# Reading an antibody interface with a NIPSNAP domain protein

The target is a NIPSNAP domain-containing protein from Nonomuraea.

Target sequence: MAAIAATPFVLMYAAAMAPQWITDHRLASLENRALKHPLPPGTTFGGSEPQGPVTGDSGDCWAGFAFSLRTERPPEEIKRYYEAAPFMRTDAHFFELSVSALQESADHVSVAVDTISSGTGDLRCW

Starting antibody Fv, numbered sequentially along each chain: VH: QVQLVQSGAEVKKPGASVKVSCKASGYTFDDYFIHWVRQAPGQGLEWMGYIDPEDGITKYNEKFRGKATMTSDTSASTAYMELSSLRSDDTAVYYCARYGDQTPGLAYWGQGTTVTVSS VL: DIVMTQSPSTLSASVGDRVTITCKASQDIFFGLAWYQQKPGKAPKLLISDATTLQSGVPSRFSGSGSGTEFTLTISSLQPDDFATYFCQQYDDTSWTFGQGTKLEIK

Here is the predicted structure of the unmutated complex.
């Protein structure tokens, strides 16, 4: 009786959480690709930043990550470098990807990758 | 040391298929894309596409979409490229290549596989 | 697709000469360009990446310059080992393209 009565709630929880876990895994995989990508010339890694929250609208998920580079290259060069990278590819999950680059300090540029993905079932994207 | 070793030369008839292998060593296979480049006799280099071994996702030069199929086997550290419906103008040397540790440029190349298609 | 046009198609030169090979892109590729050397029967060898960065193990007589749409590979004093075909290649776009090649021959 108790096991039968609890089964719908376990299935509801798994249905609610599984899409979130998939989105988080896909985002982490993309970030790993970005961090492993060769650095622009004259550039060293300055550190990664915590991922922002996964949010969304009407079932489309918005998420991203950022990292810092120590470089004398201007942000526009850095942005183009990462926009051309093979990991910046759309697929069935990530149907929009964008790169921005901002001057953080005299010798640091922040790179942010923002994604829009199919948020089927991910409750954070409502 | 990074090394890419390709399968041996192939002679095929028109209409057949061929599968070229590219065995990688000296690095973590899943961490780097594998690119394929072809060179017809006496001609220049032509980028065919790449495969990401981590998830099997590919990008093809549109010229080769439907002709080439790229796959990989992580347990064997090997990338594959299959050419279907071979024609005489598919005769070429086919290279696999990997980008450099500090550059998107193709720093590591296989020795090339000659595929000859003749009637 | 970004078209990469090399000039000249063939270059005859003598040992000790300074030689220059030019590569033109059909659109701005900023610094997303590599140079390769290929000898007959061999795979290409990466010489220069990001337009100007000399690869490890490549002799210092090789240099790259340019940005945007015009790029140059220079060999300051030609050696016998340098007679080969040279290719430029862009990677500023997700669809990569090579120049048609420049054959450097002994005069």
């Amino acid at each position: 009786m108790a096991a039968i009565a609890a089964t719908p709630f376990v299935l509801m929880y798994a249905a609610a959480m599984a899409p979130q876990w998939i989105t988080d895994h896909r985002l982490a995989s993309l970030e790993n690709r970005a961090l492993k990508h060769p650095l622009p010339p004259g550039t060293t890694f300055g550190g990664s930043e915590p991922q922002g929250p996964v949010t969304g609208d009407s079932g489309d998920c918005w998420a991203g990550f950022a990292f810092s580079l120590r470089t004398e290259r201007p942000p526009e060069e850095i942005k183009r470098y990462y926009e051309a990278a093979p990991f910046m590819r759309t697929d069935a999950h990530f149907f929009e990807l964008s790169v921005s680059a901002l001057q953080e300090s005299a010798d640091h540029v922040s790179v942010a990758v923002d994604t829009i993905s199919s948020g089927t079932g991910d409750l954070r994207c409502w | 040391q990074v090394q890419l070793v390709q399968s041996g030369a192939e002679v095929k008839k028109p209409g057949a298929s061929v599968k070229v292998s590219c065995k990688a060593s000296g690095y973590t296979f899943d961490d780097y894309f594998i690119h394929w480049v072809r060179q017809a006799p006496g001609q220049g280099l032509e980028w065919m596409g790449y495969i990401d071994p981590e998830d099997g996702i590919t990008k093809y030069n549109e010229k080769f979409r439907g002709k080439a199929t790229m796959t990989s086997d992580t347990s064997a550290s090997t990338a594959y490229m299959e050419l279907s419906s071979l024609r005489s103008d598919d005769t070429a040397v086919y290279y696999c290549a990997r980008y450099g540790d500090q550059t998107p440029g193709l720093a590591y190349w296989g020795q090339g596989t000659t595929v000859t298609v003749s009637s | 697709d970004i078209v990469m046009t090399q000039s000249p198609s063939t270059l005859s030169a003598s040992v000790g000469d300074r030689v220059t090979i030019t590569c033109k892109a059909s659109q701005d590729i900023f610094f997303g360009l590599a140079w390769y050397q290929q000898k007959p029967g061999k795979a290409p060898k990466l010489l220069i990446s990001d337009a100007t960065t000399l690869q490890s193990g490549v002799p210092s007589r090789f240099s790259g310059s340019g940005s945007g749409t015009e790029f140059t590979l220079t060999i300051s004093s030609l050696q016998p080992d340098d007679f080969a075909t040279y290719f430029c290649q862009q990677y500023d776009d997700t669809s990569w393209t090579f120049g048609q090649g420049t054959k450097l021959e002994i005069k």

Every structure and effect described here is a computed prediction, not a measurement.

## Light CDR3 and heavy CDR2

The first candidate carries light Y91F, at a tyrosine that only grazes target Ala84. I'd call it a clear loser for predicted binding, far behind the starting design. The variant has no reliable placement on the target. So faint a contact cannot explain this, though the missing hydroxyl may support the antibody's own loop structure.

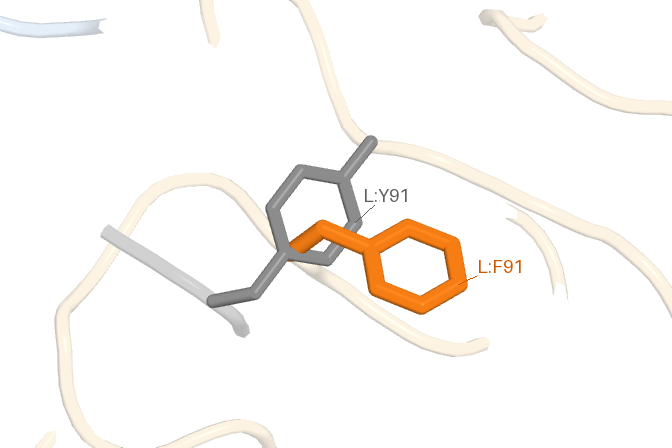
Light Y91F, with no target residue near enough to draw; close-ups show old side chains in gray, new ones in orange and target residues in blue. Dashes in these pictures mark polar contacts in a single prediction; the text counts only contacts that most of the models share.

Heavy D52A removes a carboxylate that forms salt bridges with target Arg33 and Arg89. Its predicted affinity comes out far behind that of the current lead, still the starting design. No dependable bound arrangement emerges. The likely reason is that the aspartate anchors both positive side chains, which alanine cannot do.

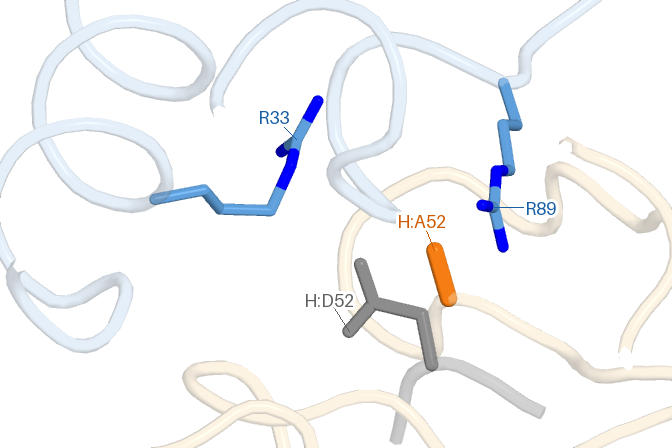
Heavy D52A with target Arg33 and Arg89.

Light Y91A returns to the tyrosine beside target Ala84 and removes the whole ring. The expected effect on affinity is severely detrimental. Again the complex cannot be modelled with confidence. Since neither phenylalanine nor alanine serves, the intact tyrosine probably has a structural role that its target contact does not reveal.

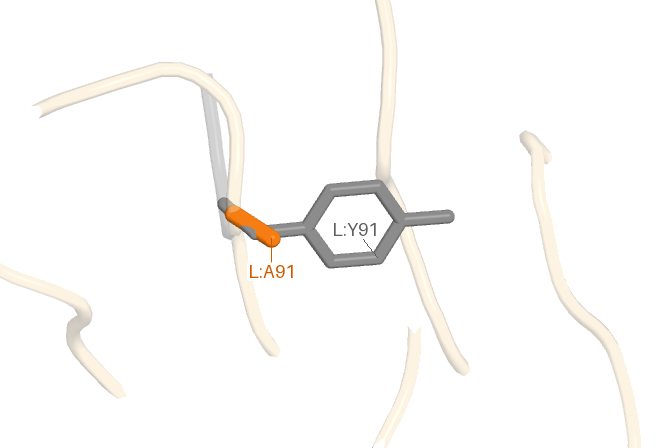
Light Y91A laid onto the starting design's pose, with no target residue near enough to draw.

## The surfaces around target Arg89 and Pro38

The next candidate combines heavy I57F+P104V with light F30Y. Heavy Ile57 rests against target Arg89, heavy Pro104 in CDR3 against target Pro38 and Tyr81, and light Phe30 in CDR1 against target Glu77 and Arg80. The verdict is a predicted gain, and this becomes the current lead. The new residues keep the same partners, except that heavy Val104 loses target Tyr81. The contacts offer no clear explanation, and no single substitution can take the credit.

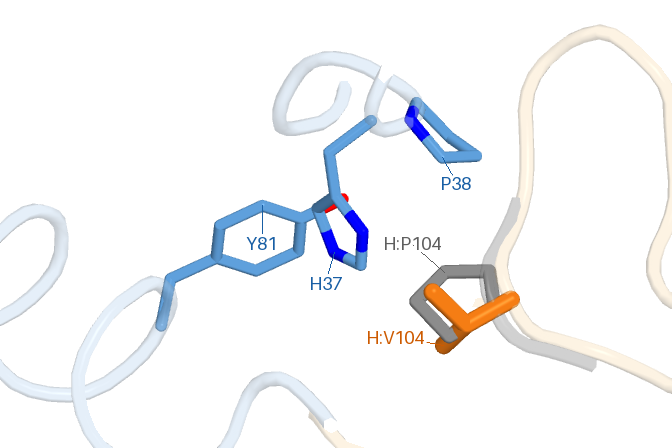
Heavy P104V with target His37, Pro38 and Tyr81.

Heavy F57Y adds a hydroxyl to the ring lying against target Arg89. My reading is that it leaves predicted binding about unchanged, so heavy Phe57 stays. Tyrosine meets the same arginine, suggesting that the ring supplies the contact and the hydroxyl adds little.

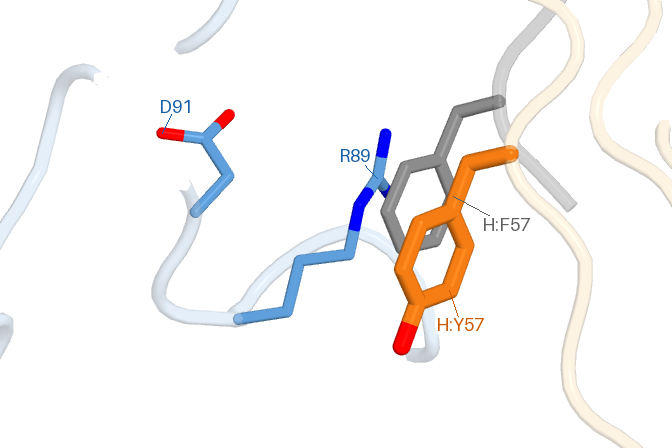
Heavy F57Y with target Arg89 and Asp91.

Heavy Y99I replaces a CDR3 ring touching target Pro38 with a smaller, branched side chain. I'd call it a winner for predicted binding, and it joins the current lead. Isoleucine keeps that contact, and heavy Val104 now reaches target Tyr81. Meanwhile heavy Asp31 and Tyr50 lose backbone-mediated hydrogen bonds, and heavy Phe33 leaves target Arg33. A better fit of the CDR3 loop may outweigh these losses.

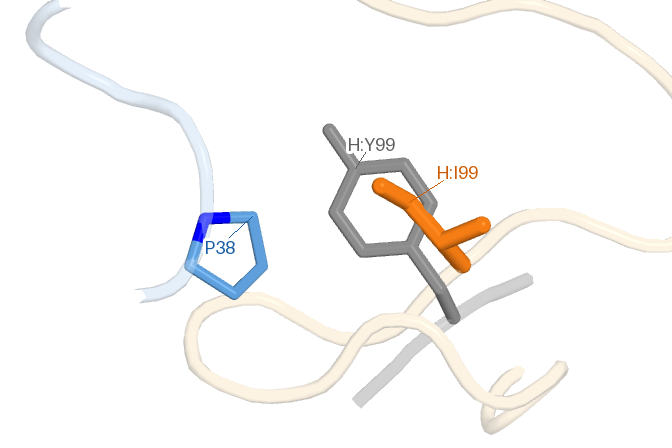
Heavy Y99I with target Pro38.

## The target helix bearing Arg80 and Tyr81

Heavy V104P with light Y30F+D92F restores two starting residues and removes a charge. Heavy Val104 touches target Pro38 and Tyr81, while light Tyr30 lies against target Arg80 and light Asp92 forms a salt bridge with it. Set against the current lead, the modelled affinity comes out behind. The proline keeps only target Pro38, light Phe30 touches target Glu77 and Arg80, and light Phe92 trades the salt bridge for packing. Undoing earlier substitutions may be the cost, but this candidate cannot separate the effects.

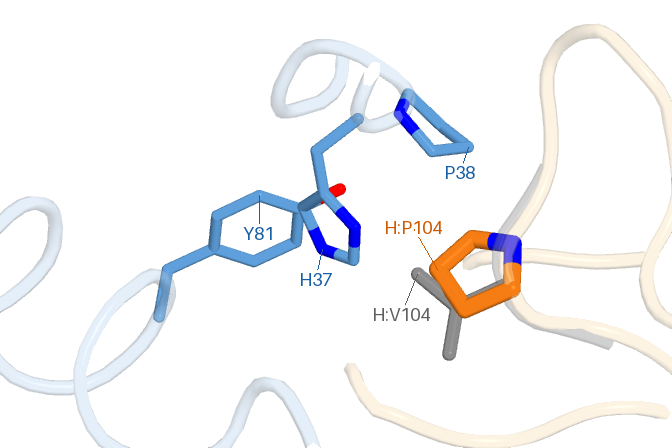
Heavy V104P with target His37, Pro38 and Tyr81.

Light G32F puts a ring on a CDR1 glycine that has no consistent target contact. The expected effect on affinity is beneficial, and the substitution is carried forward. Light Phe32 settles against target Arg80 and Tyr81, and light Asp92 gains a backbone hydrogen bond to that arginine. The ring probably fills unused space, burying surface along the helix.

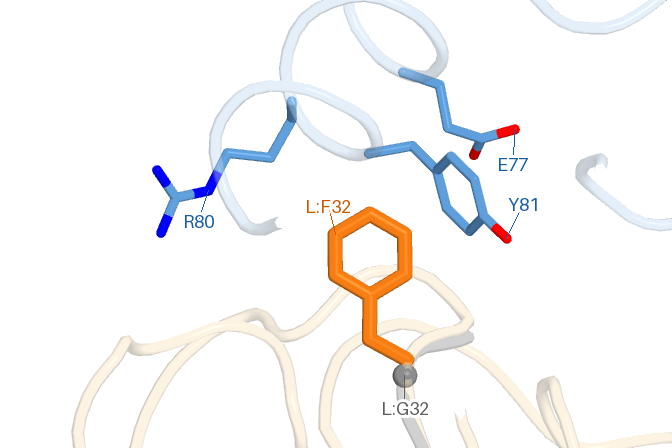
Light G32F with target Glu77, Arg80 and Tyr81.

## The heavy loops and their light-chain neighbors

Next comes heavy F33E+V104A with light D92Y. Heavy Phe33, in CDR1, covers target Pro86 and Phe87, heavy Val104 meets target Pro38 and Tyr81, and light Asp92 pairs with target Arg80. The verdict is a large predicted loss. Heavy Glu33 forms a salt bridge with target Arg33 but leaves target Phe87, while heavy Asp30 and Glu54 lose their hold on that arginine. Heavy Ala104 scarcely reaches its partners, and light Tyr92 hydrogen-bonds to target Arg80. Nonpolar packing seems to be sacrificed for a salt bridge that merely replaces another.

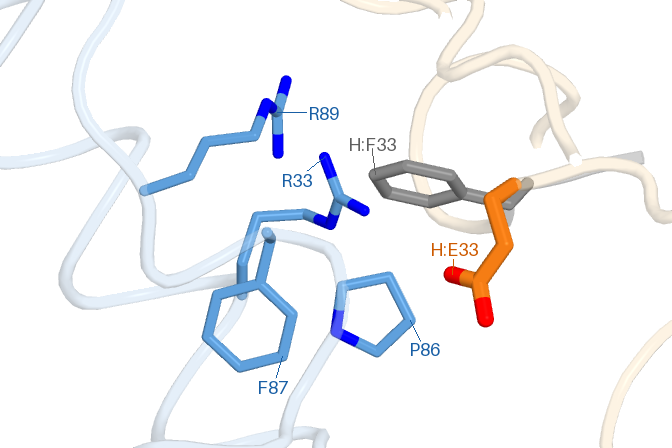
Heavy F33E with target Arg33, Pro86, Phe87 and Arg89.

Heavy T103S trims a methyl group from a CDR3 residue that just brushes target Pro38. My guess from the prediction is that binding hardly changes, and the current lead keeps threonine. Serine makes the same glancing contact, so the methyl probably contributes little.

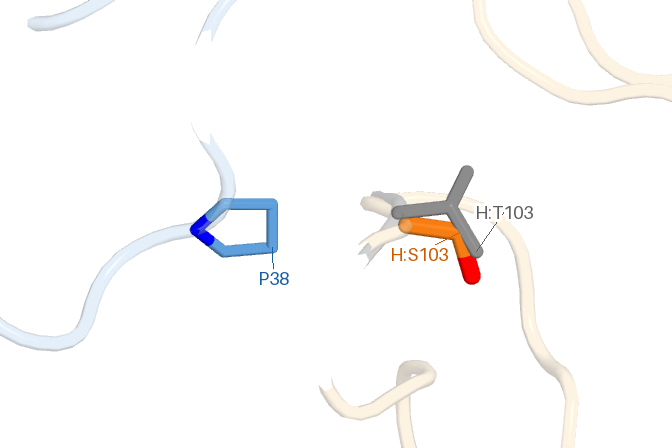
Heavy T103S with target Pro38.

Heavy F33E+D55E with light D92R redistributes charge. Beforehand, heavy Phe33 covers target Pro86 and Phe87, heavy Asp55 pairs with target Arg89 near target Asp91, and light Asp92 pairs with target Arg80. I'd call the combination a loser for predicted binding. Heavy Glu33 again exchanges target Phe87 for a bridge to target Arg33. Heavy Glu55 touches target His93 and loses its salt bridge while staying near the negative target Asp91, and light Arg92 sits near the positive target Arg80. Lost packing and charge repulsion could both contribute.

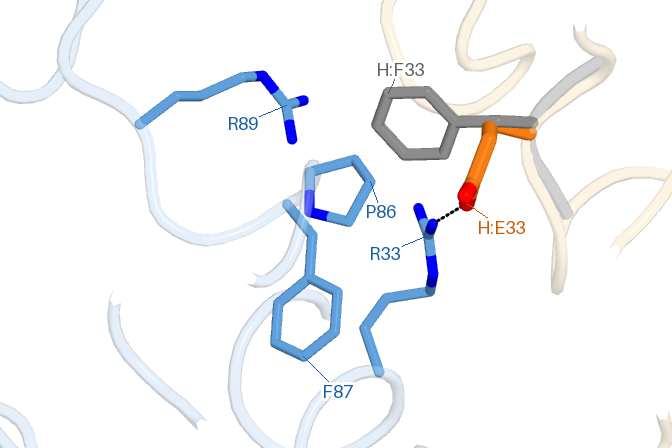
Heavy F33E beside target Arg33, Pro86, Phe87 and Arg89.

Heavy Y50L+I99T with light F31Y alters residues facing target prolines. Heavy Tyr50 touches target Pro86, heavy Ile99 touches target Pro38, and light Phe31 nestles among target Pro40, Pro41, Arg73, Glu77 and Tyr81. The computed affinity falls behind the current lead's. The antibody shifts, and heavy Asp31 loses its salt bridge to target Lys36. Heavy Leu50 keeps its proline contact, but heavy Thr99 hardly reaches its own. Light Tyr31 retains only target Pro41 and Glu77, hydrogen-bonding to the latter. Added polarity may suit these surfaces poorly, though the cause is not isolated.

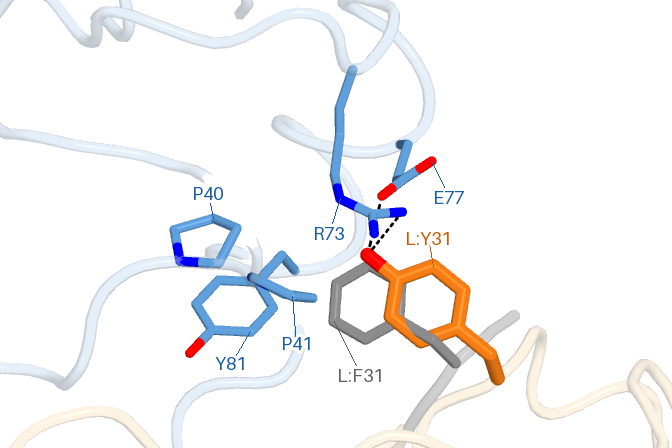
Light F31Y with target Pro40, Pro41, Arg73, Glu77 and Tyr81.

## Target Arg80 and the loop beyond it

Light D92F now appears alone, replacing the aspartate that holds target Arg80 through a salt bridge and a backbone hydrogen bond. Essentially no effect on affinity is expected, and the current lead stands. Phenylalanine only skims target Arg80 and Ala84. The salt bridge thus seems dispensable here, perhaps because pairing charges barely repays the cost of stripping away their water. That cautions against blaming its loss for the earlier combined results.

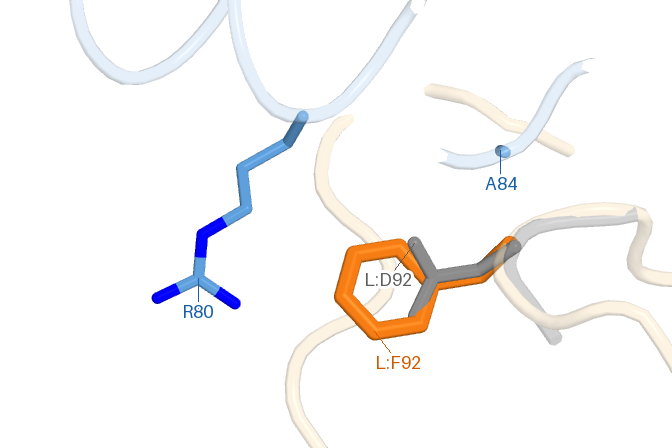
Light D92F with target Arg80 and Ala84.

Heavy F33S exchanges the ring covering target Pro86 and Phe87 for a small polar group. The verdict is a large loss in predicted binding. Serine gives up both contacts and merely grazes target Arg33. This single substitution points to the ring's nonpolar packing as important, consistent with both candidates that carry glutamate here.

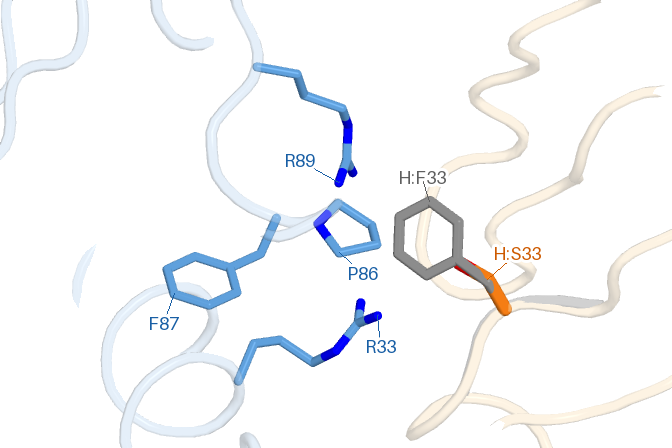
Heavy F33S with target Arg33, Pro86, Phe87 and Arg89.

## The whole interface

The best design carries heavy I57F+Y99I+P104V and light F30Y+G32F. It is predicted to bind far better than the starting design, with a confidently modelled interface.

Final sequence: VH: QVQLVQSGAEVKKPGASVKVSCKASGYTFDDYFIHWVRQAPGQGLEWMGYIDPEDGFTKYNEKFRGKATMTSDTSASTAYMELSSLRSDDTAVYYCARIGDQTVGLAYWGQGTTVTVSS VL: DIVMTQSPSTLSASVGDRVTITCKASQDIYFFLAWYQQKPGKAPKLLISDATTLQSGVPSRFSGSGSGTEFTLTISSLQPDDFATYFCQQYDDTSWTFGQGTKLEIK

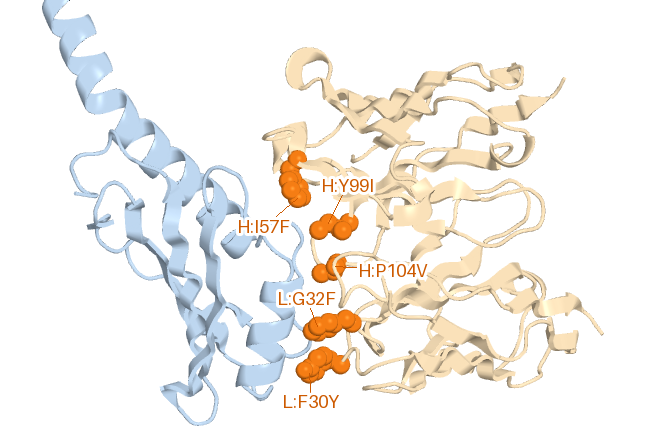
The final complex, with the target pale blue, the antibody pale orange and side chains that differ from the start as orange spheres.

The predictions favor acidic residues facing target Arg33 and Arg89, especially heavy Asp52, accompanied by heavy Glu54 and Asp55, with heavy Asp31 pairing with target Lys36. They also favor aromatic cover: heavy Phe33 on target Pro86 and Phe87, light Phe32 on target Arg80 and Tyr81, and probably light Phe31 beside target Pro41. Target Pro38 suits branched nonpolar side chains at heavy 99 and, less certainly, heavy 104.

Heavy 57 accepts phenylalanine or tyrosine, heavy 103 threonine or serine, and light 92 aspartate or phenylalanine. The predictions argue against removing the charge at heavy 52, making heavy 33 polar, or replacing light Tyr91, however little it touches the target. More tentatively, they discourage bringing like charges together.